Biochemist: The target is a DUF2147 domain-containing protein from Acidithiobacillus: MCYRLALAILVVLGAALRSQPVWARDESICGVWATSHGEAYIRIYRVDGLFDGISLPSAEASVAAARAHHQPVILSGFAASPDHPGLYRYGRIFDPRNGQHFQGRLTLESEDRLKVYGYLGFSWLGGSTHWRRVATRSCSLSADAATAGKEHVP

The starting nanobody is: QVQLVESGGGSVQAGGSLRLSCAASGNTSSVKVFGWFRQAPGKEREGVAALRPSTGRAYYADSVKGRFTVSLDNAKNTVYLQMNSLKPEDTALYYCAAIDYDSESEDPLYPMDAYWGQGTQVTVSA

Here is the predicted structure of the unmutated complex.
């Protein structure tokens, strides 16, 4: 009786100790992403507890350089979903080609694959595209240059 | 490309009816969804109704279910919104949209394309 209770307690403690917080995973959305055909680079970063993404003039460019070149903010205001790791909701997607704004949802499907889902009015009325990670960077812009080269060593 | 022209807006008293029309022209065969949207002053644009031409299936916001009906006349390339039992809350600028997206096609640069009309005003007085 006591031996069985001790085993149950150890199993429960072992499971709790093995749980990882969502924010400790390598699946963070922050970094540099290439669009599906490599036509643009989007730097995703955190601002005021939410996630934004700005177009970069090159994969290695800083956000400061992008701002100086008047690059558009493509993603804005995405909130992480604590109960759904890798899901980011309630943001907006901007298409600079025609000025269209979409309601957005981002899904980190793997370390290097991001599903970008845009919709209008109804959450089912939308379409998706996929971006590929080209660099992992801190969610903080102050660390931007420190991590730029390490994720791309073949 | 698709061009859209809305008509049929106006002023009515609460409980009244209006029918909006949206005449579509250009490459209408590429349209996957026709939608009606509305924007009241100081508010964001919201979806009202949508219709898939391929299936004829219609969809509605909860606030308008049972009162509004969307339909398509394929021969005229015209989408209609029949609005019955109108309420002051329905007062808004109403837009028609043509939406060209395909989740089964190649990955596009952006999630979808939308074409918008100029809008038609609906005003419902108490």
């Amino acid at each position: 009786m006591c031996y069985r209770l001790a085993l149950a307690i150890l199993v429960v403690l072992g499971a709790a100790l093995r749980s990882q917080p969502v924010w400790a995973r390598d699946e963070s959305i922050c970094g540099v992403w290439a669009t599906s055909h490599g036509e643009a680079y989007i730097r995703i970063y955190r601002v005021d507890g939410l996630f934004d993404g700005i177009s970069l003039p090159s994969a290695e460019a800083s956000v400061a350089a992008a701002r100086a070149h008047h690059q558009p903010v493509i993603l804005s205001g995405f909130a992480a979903s604590p109960d759904h790791p890798g899901l980011y909701r309630y943001g907006r997607i901007f298409d600079p080609r025609n000025g269209q704004h979409f309601q957005g949802r981002l899904t980190l499907e793997s370390e290097d694959r991001l599903k970008v889902y845009g919709y209008l009015g109804f959450s089912w009325l939308g379409g998706s595209t996929h971006w590929r990670r080209v660099a992992t960077r801190s969610c903080s812009l102050s660390a931007d240059a420190a991590t730029a080269g390490k994720e791309h060593v073949p | 490309q698709v061009q859209l022209v809305e008509s049929g807006g106006g002023s009515v008293q609460a409980g009244g009816s209006l029918r909006l029309s949206c005449a579509a022209s250009g490459n209408t065969s590429s349209v996957k969804v026709f939608g009606w949207f509305r924007q009241a002053p100081g508010k964001e644009r919201e979806g009202v109704a949508a219709l898939r031409p391929s299936t004829g299936r219609a969809y509605y916001a909860d606030s308008v279910k049972g009162r509004f009906t969307v339909s398509l006349d394929n021969a005229k390339n015209t989408v209609y919104l029949q609005m019955n039992s109108l309420k002051p809350e329905d007062t808004a600028l109403y837009y028609c949209a043509a939406i060209d997206y395909d989740s089964e096609s190649e990955d596009p640069l952006y999630p979808m394309d939308a074409y918008w009309g100029q809008g038609t005003q609906v005003t419902v007085s108490a």

Structural biologist: Every structure and binding change here is computed, and none is confirmed by measurement.

Biochemist: Numbering sequentially along each chain, what is the expected effect of Y59H in the nanobody's CDR2?

Structural biologist: Essentially none, so the parent sequence stays. Histidine rests against the target's Trp124 as tyrosine does, suggesting that either ring serves.

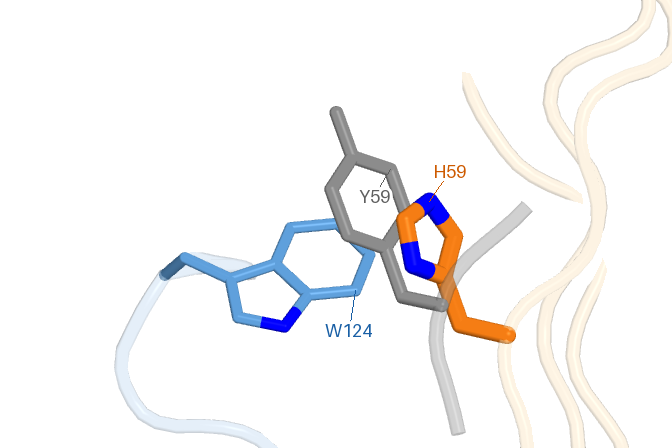
Y59H beside Trp124, with the old side chain gray, the new one orange and target residues blue. Dashes in these pictures mark polar contacts in a single prediction; a bond that most other predictions lack is treated as absent in the text.

Biochemist: Does A50R, also in CDR2, make the binder stickier?

Structural biologist: No, it is predicted to be less sticky and is dropped. Ala50 lies against the target's Trp124, whereas the arginine variant has no reliable placement. A long, charged side chain probably fits poorly there.

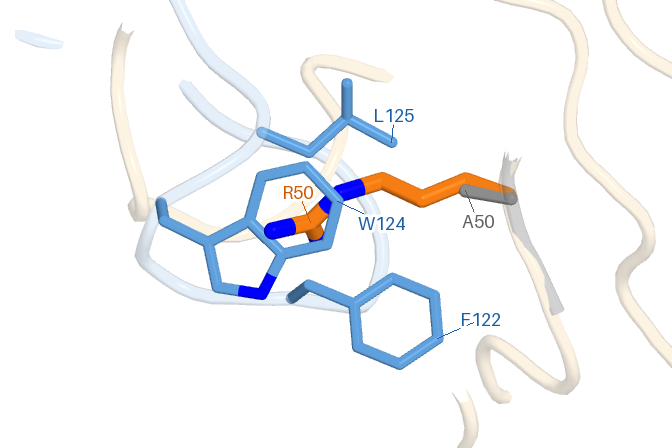
A50R overlaid on the parent's pose, with target Phe122, Trp124 and Leu125.

Biochemist: Does I99L+P111G, in CDR3, compromise recognition?

Structural biologist: No, predicted recognition is about the same, and neither change is kept. Leu99 preserves isoleucine's contacts with the target's Leu120 and Leu125. Gly111 gives up proline's packing on target Ile93, Gly118, Gly127 and Ser128, but the binder shifts, and new hydrogen bonds from its Asp107 may compensate.

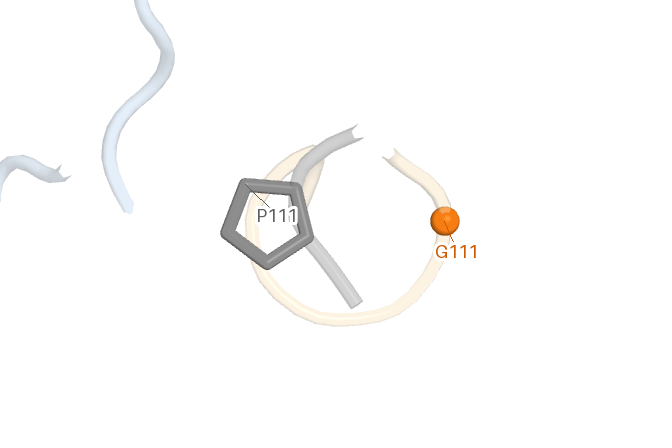
P111G with the old binder overlaid on the new pose, and no target residue near enough to draw.

Biochemist: Is L109V, in CDR3, a gain-of-affinity substitution?

Structural biologist: Yes, predicted affinity improves, and this becomes the parent sequence. Leucine packs against the target's Thr35, while the smaller valine only grazes Thr129, so the contacts don't explain the gain.

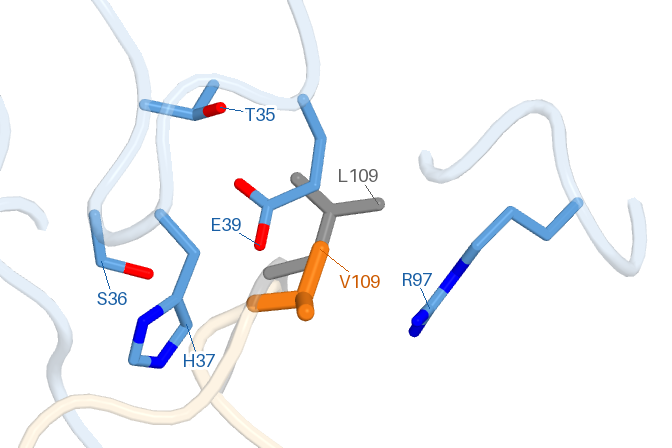
L109V with target Thr35, Ser36, His37, Glu39 and Arg97.

Biochemist: Assess whether Y101F+D107P, in the same loop, damages binding.

Structural biologist: It does; predicted binding suffers badly, and the pair is discarded. In the parent, Tyr101 has no consistent contact and Asp107 just brushes the target's Ser36, His37 and Thr129. The variant cannot be placed confidently. Proline may constrain the loop, though the changes aren't tested separately.

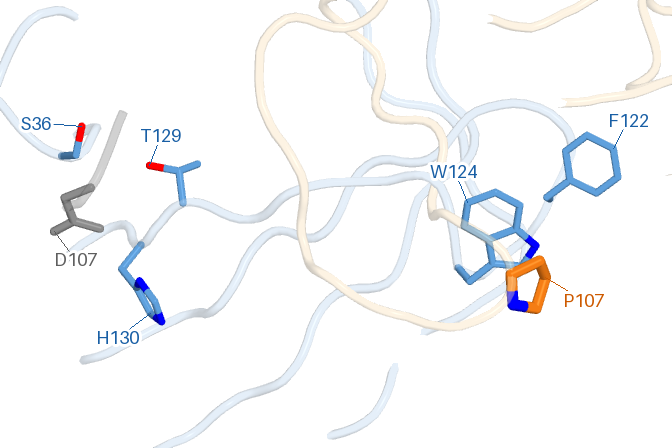
D107P overlaid on the parent's pose, with target Ser36, Thr129 and His130.

Biochemist: Does Y59M+Y110K give better affinity than the parent sequence?

Structural biologist: No, modelled affinity is poorer, so the parent stands. Met59 still meets the target's Trp124. In CDR3, Tyr110 lies on target Asp95, while lysine turns to Phe102, perhaps an awkward neighbor for a charge. New hydrogen bonds form elsewhere, but the binder's Trp116 loses its bond to target Gln100.

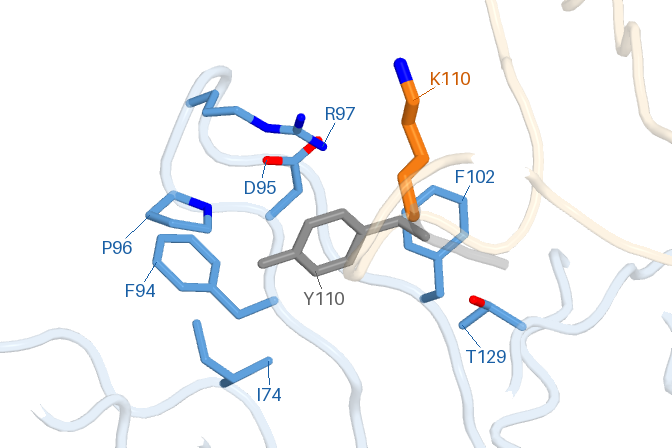
Y110K with target Asp95, Pro96, Arg97 and Phe102.

Biochemist: What is the expected effect of I99L+M112T, both in CDR3?

Structural biologist: It is expected to diminish binding sharply and is dropped. Ile99 touches the target's Leu120 and Leu125, and Met112 reaches Phe102, Tyr119, Leu120 and Gly126; the variant has no dependable pose. Leu99 is tolerated in the earlier pair, so I suspect the short, polar threonine.

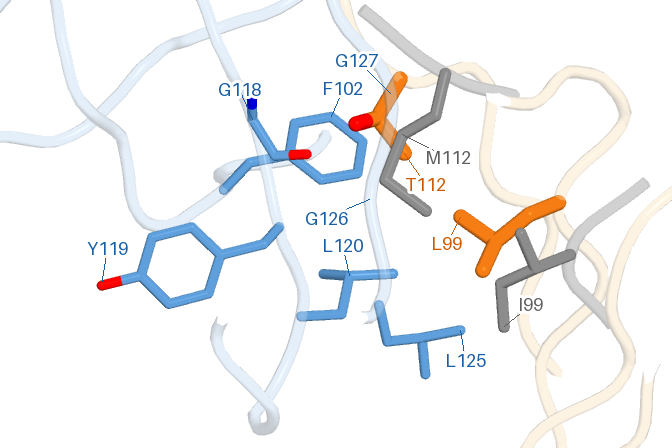
I99L+M112T with target Phe102, Tyr119, Leu120, Leu125 and Gly126.

Biochemist: Does Y110L make the binder stickier?

Structural biologist: Yes, much stickier in the prediction, and it joins the parent sequence. Where tyrosine lies against the target's Asp95, leucine nestles among Ile93, Phe102, Val116, Gly118 and Ser128. Burying a compact, nonpolar side chain on these strands probably drives the gain. The binder's Asp113 and Ala114 backbone also gain hydrogen bonds to target Asn98 and Gln100, respectively.

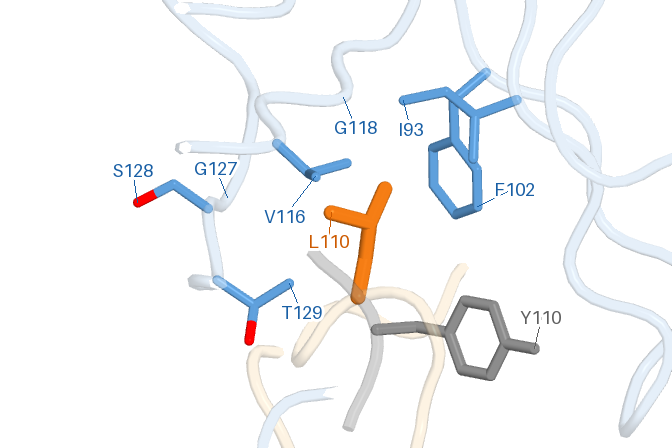
Y110L with target Ile93, Phe102, Val116, Gly118 and Ser128.

Biochemist: Does D107T compromise recognition?

Structural biologist: Yes, predicted recognition is severely compromised, so Asp107 stays. It now sits near the target's Glu39, and removing a like charge might seem helpful, yet the variant finds no convincing pose. The contacts don't explain this; branched threonine may disfavor the loop's shape.

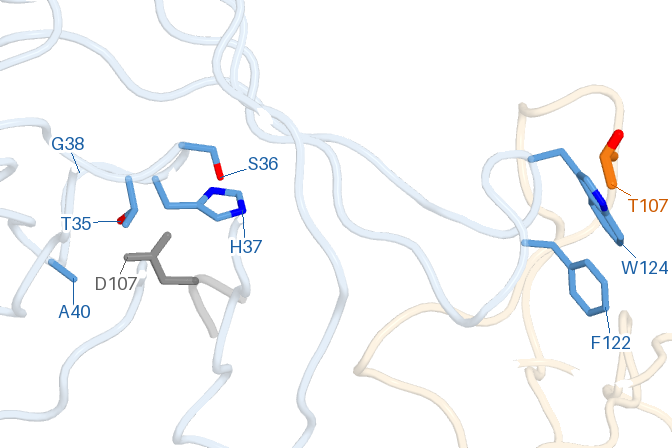
D107T overlaid on the parent's pose, with target Thr35, Ser36 and His37.

Biochemist: Is Y101H+M112W a gain-of-affinity pair?

Structural biologist: No, it greatly reduces predicted affinity and is discarded. Tyr101 now hydrogen-bonds to the backbone of the target's Gly126, and Met112 fits among Phe102, Leu120, Leu125 and Gly126. The variant's placement is uncertain. Tryptophan may be too bulky, or histidine too short to keep that bond.

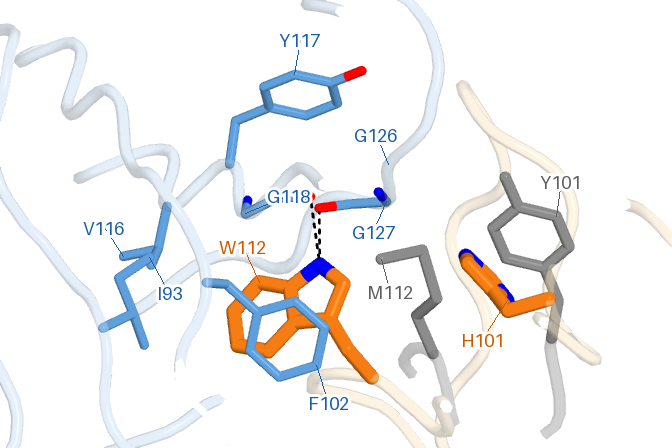
Y101H+M112W with target Phe102, Gly118, Gly126 and Gly127.

Biochemist: Assess whether V109S+M112D damages binding.

Structural biologist: It does; computed binding suffers heavily, and neither change is kept. Val109 now packs against the target's Ile74 and Asp95, and Met112 occupies its hydrophobic patch. With both made polar, no trustworthy pose emerges. Burying aspartate's charge is plausibly costly, though serine may contribute.

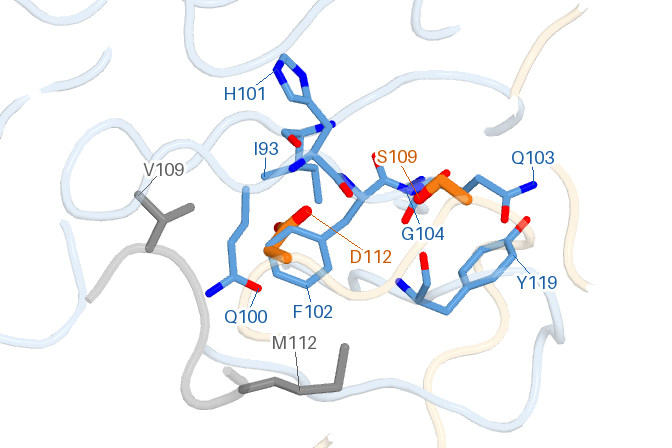
V109S+M112D overlaid on the parent's pose, with target Ile93, Gln100 and Phe102.

Biochemist: Does P108D+V109T, in CDR3, give better affinity than the parent?

Structural biologist: No, predicted affinity is poorer, so the parent is unchanged. Pro108 skims the target's His37, while Asp108 makes backbone hydrogen bonds to Ser36 and Thr129. However, Thr109 leaves target Ile74 and Asp95, and the binder's Leu110 loses target Gly118. The lost packing may outweigh the new bonds.

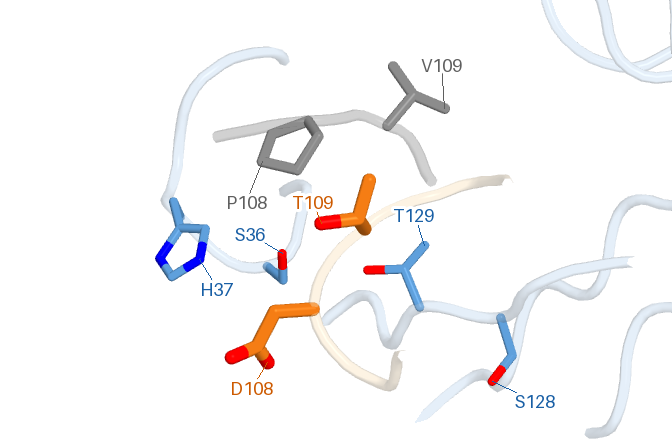
P108D+V109T with the old binder overlaid on the new pose, beside target Ser36, His37, Ser128 and Thr129.

Biochemist: What is the expected effect of M112L+A114V, both in CDR3?

Structural biologist: It is expected to enhance binding, and both changes enter the parent sequence. Leu112 keeps the target's Phe102 and Gly126 but lets go of Leu120 and Leu125. Val114 retains alanine's backbone hydrogen bond to target Gln100 and adds packing on Gln100, Phe102 and Leu120. They seem to share the hydrophobic surface, and neither can be credited alone.

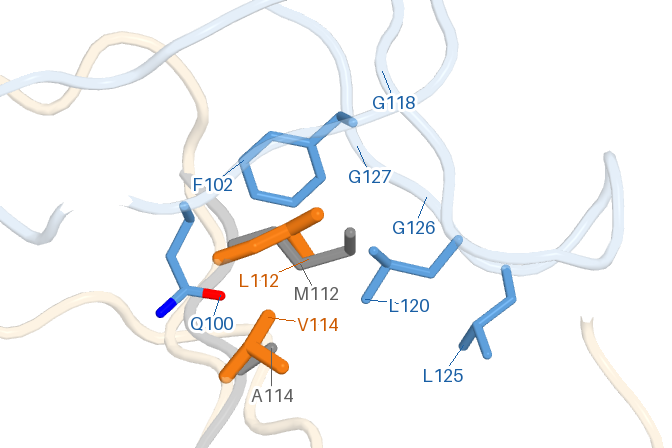
M112L+A114V with target Gln100, Phe102, Leu120 and Gly126.

Biochemist: Does V109M make the binder stickier?

Structural biologist: No, it is predicted to be about equally sticky, so valine stays. Methionine keeps the packing on the target's Ile74 and Asp95 and the backbone bond to Asp95. It also reaches Thr35 and Pro96, to no apparent benefit.

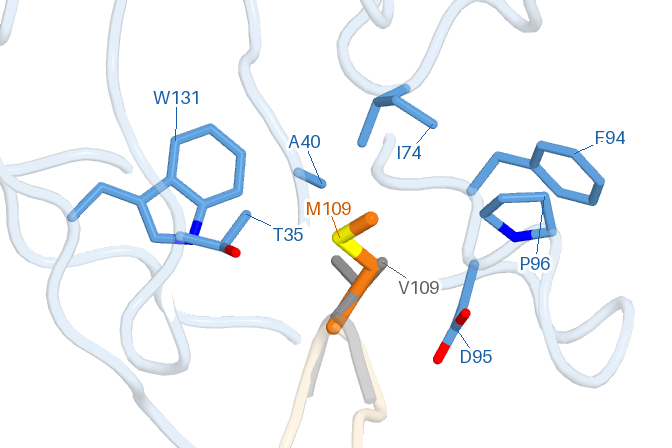
V109M with target Thr35, Ile74, Asp95 and Pro96.

Biochemist: Does D107G+V109M compromise recognition?

Structural biologist: No, modelled recognition is essentially unaffected, and the parent stands. Asp107 lies against the target's His37 and Glu39, with a backbone bond to Arg97; glycine bonds to Ser36 and Thr129 instead. Met109 trades target Ile74 and Asp95 for Arg97. Aspartate is thus replaceable here, perhaps because glycine lets the loop rearrange.

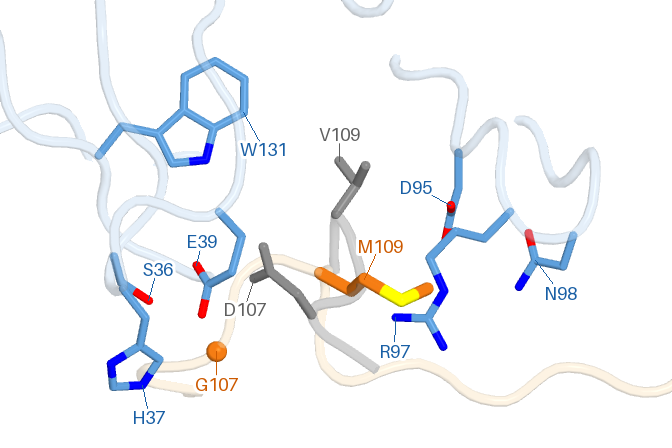
D107G+V109M with target Ser36, His37, Glu39, Asp95 and Arg97.

Biochemist: Is L112G a gain-of-affinity substitution?

Structural biologist: No, predicted affinity falls steeply, and leucine stays. It packs against the target's Phe102 and Gly126, whereas glycine holds no lasting contact. The binder shifts, and its Val109 loses target Ile74 and the bond to Asp95. Leu112 therefore seems to anchor the loop.

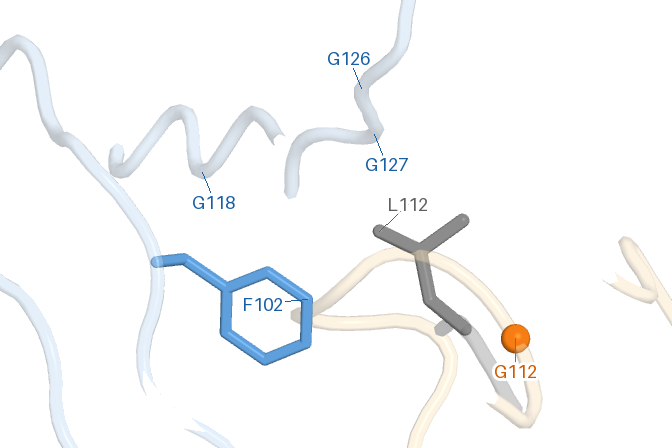
L112G with target Phe102, Gly118, Gly126 and Gly127.

Biochemist: Which design comes out best overall?

Structural biologist: The one carrying L109V+Y110L+M112L+A114V. It is predicted to bind far better than the start, with moderate confidence in its modelled interface: QVQLVESGGGSVQAGGSLRLSCAASGNTSSVKVFGWFRQAPGKEREGVAALRPSTGRAYYADSVKGRFTVSLDNAKNTVYLQMNSLKPEDTALYYCAAIDYDSESEDPVLPLDVYWGQGTQVTVSA

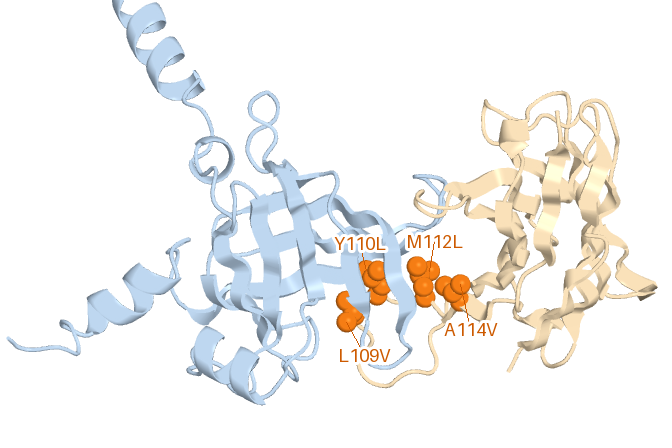
The final complex, with the target pale blue, the binder pale orange and changed side chains as orange spheres.

Biochemist: What does this target want from a binder?

Structural biologist: The predictions favor medium-sized nonpolar CDR3 side chains around the target's Phe102: leucine at binder position 110, reaching target Ile93 and Val116, and leucine at 112 paired with valine at 114. Valine or methionine suits 109, beside target Ile74 and Asp95. The binder's Ile99 covers target Leu120 and Leu125, while its small Ala50 and a ring at 59 meet target Trp124. Hydrogen bonds to target Asp95, Arg97 and Gln100 complete the interface.

The predictions disfavor glycine at binder position 112, arginine at 50 and threonine at 107. Less certainly, since these come only in pairs, they argue against polar or very bulky residues at 112, polar ones at 109, lysine at 110 and proline at 107.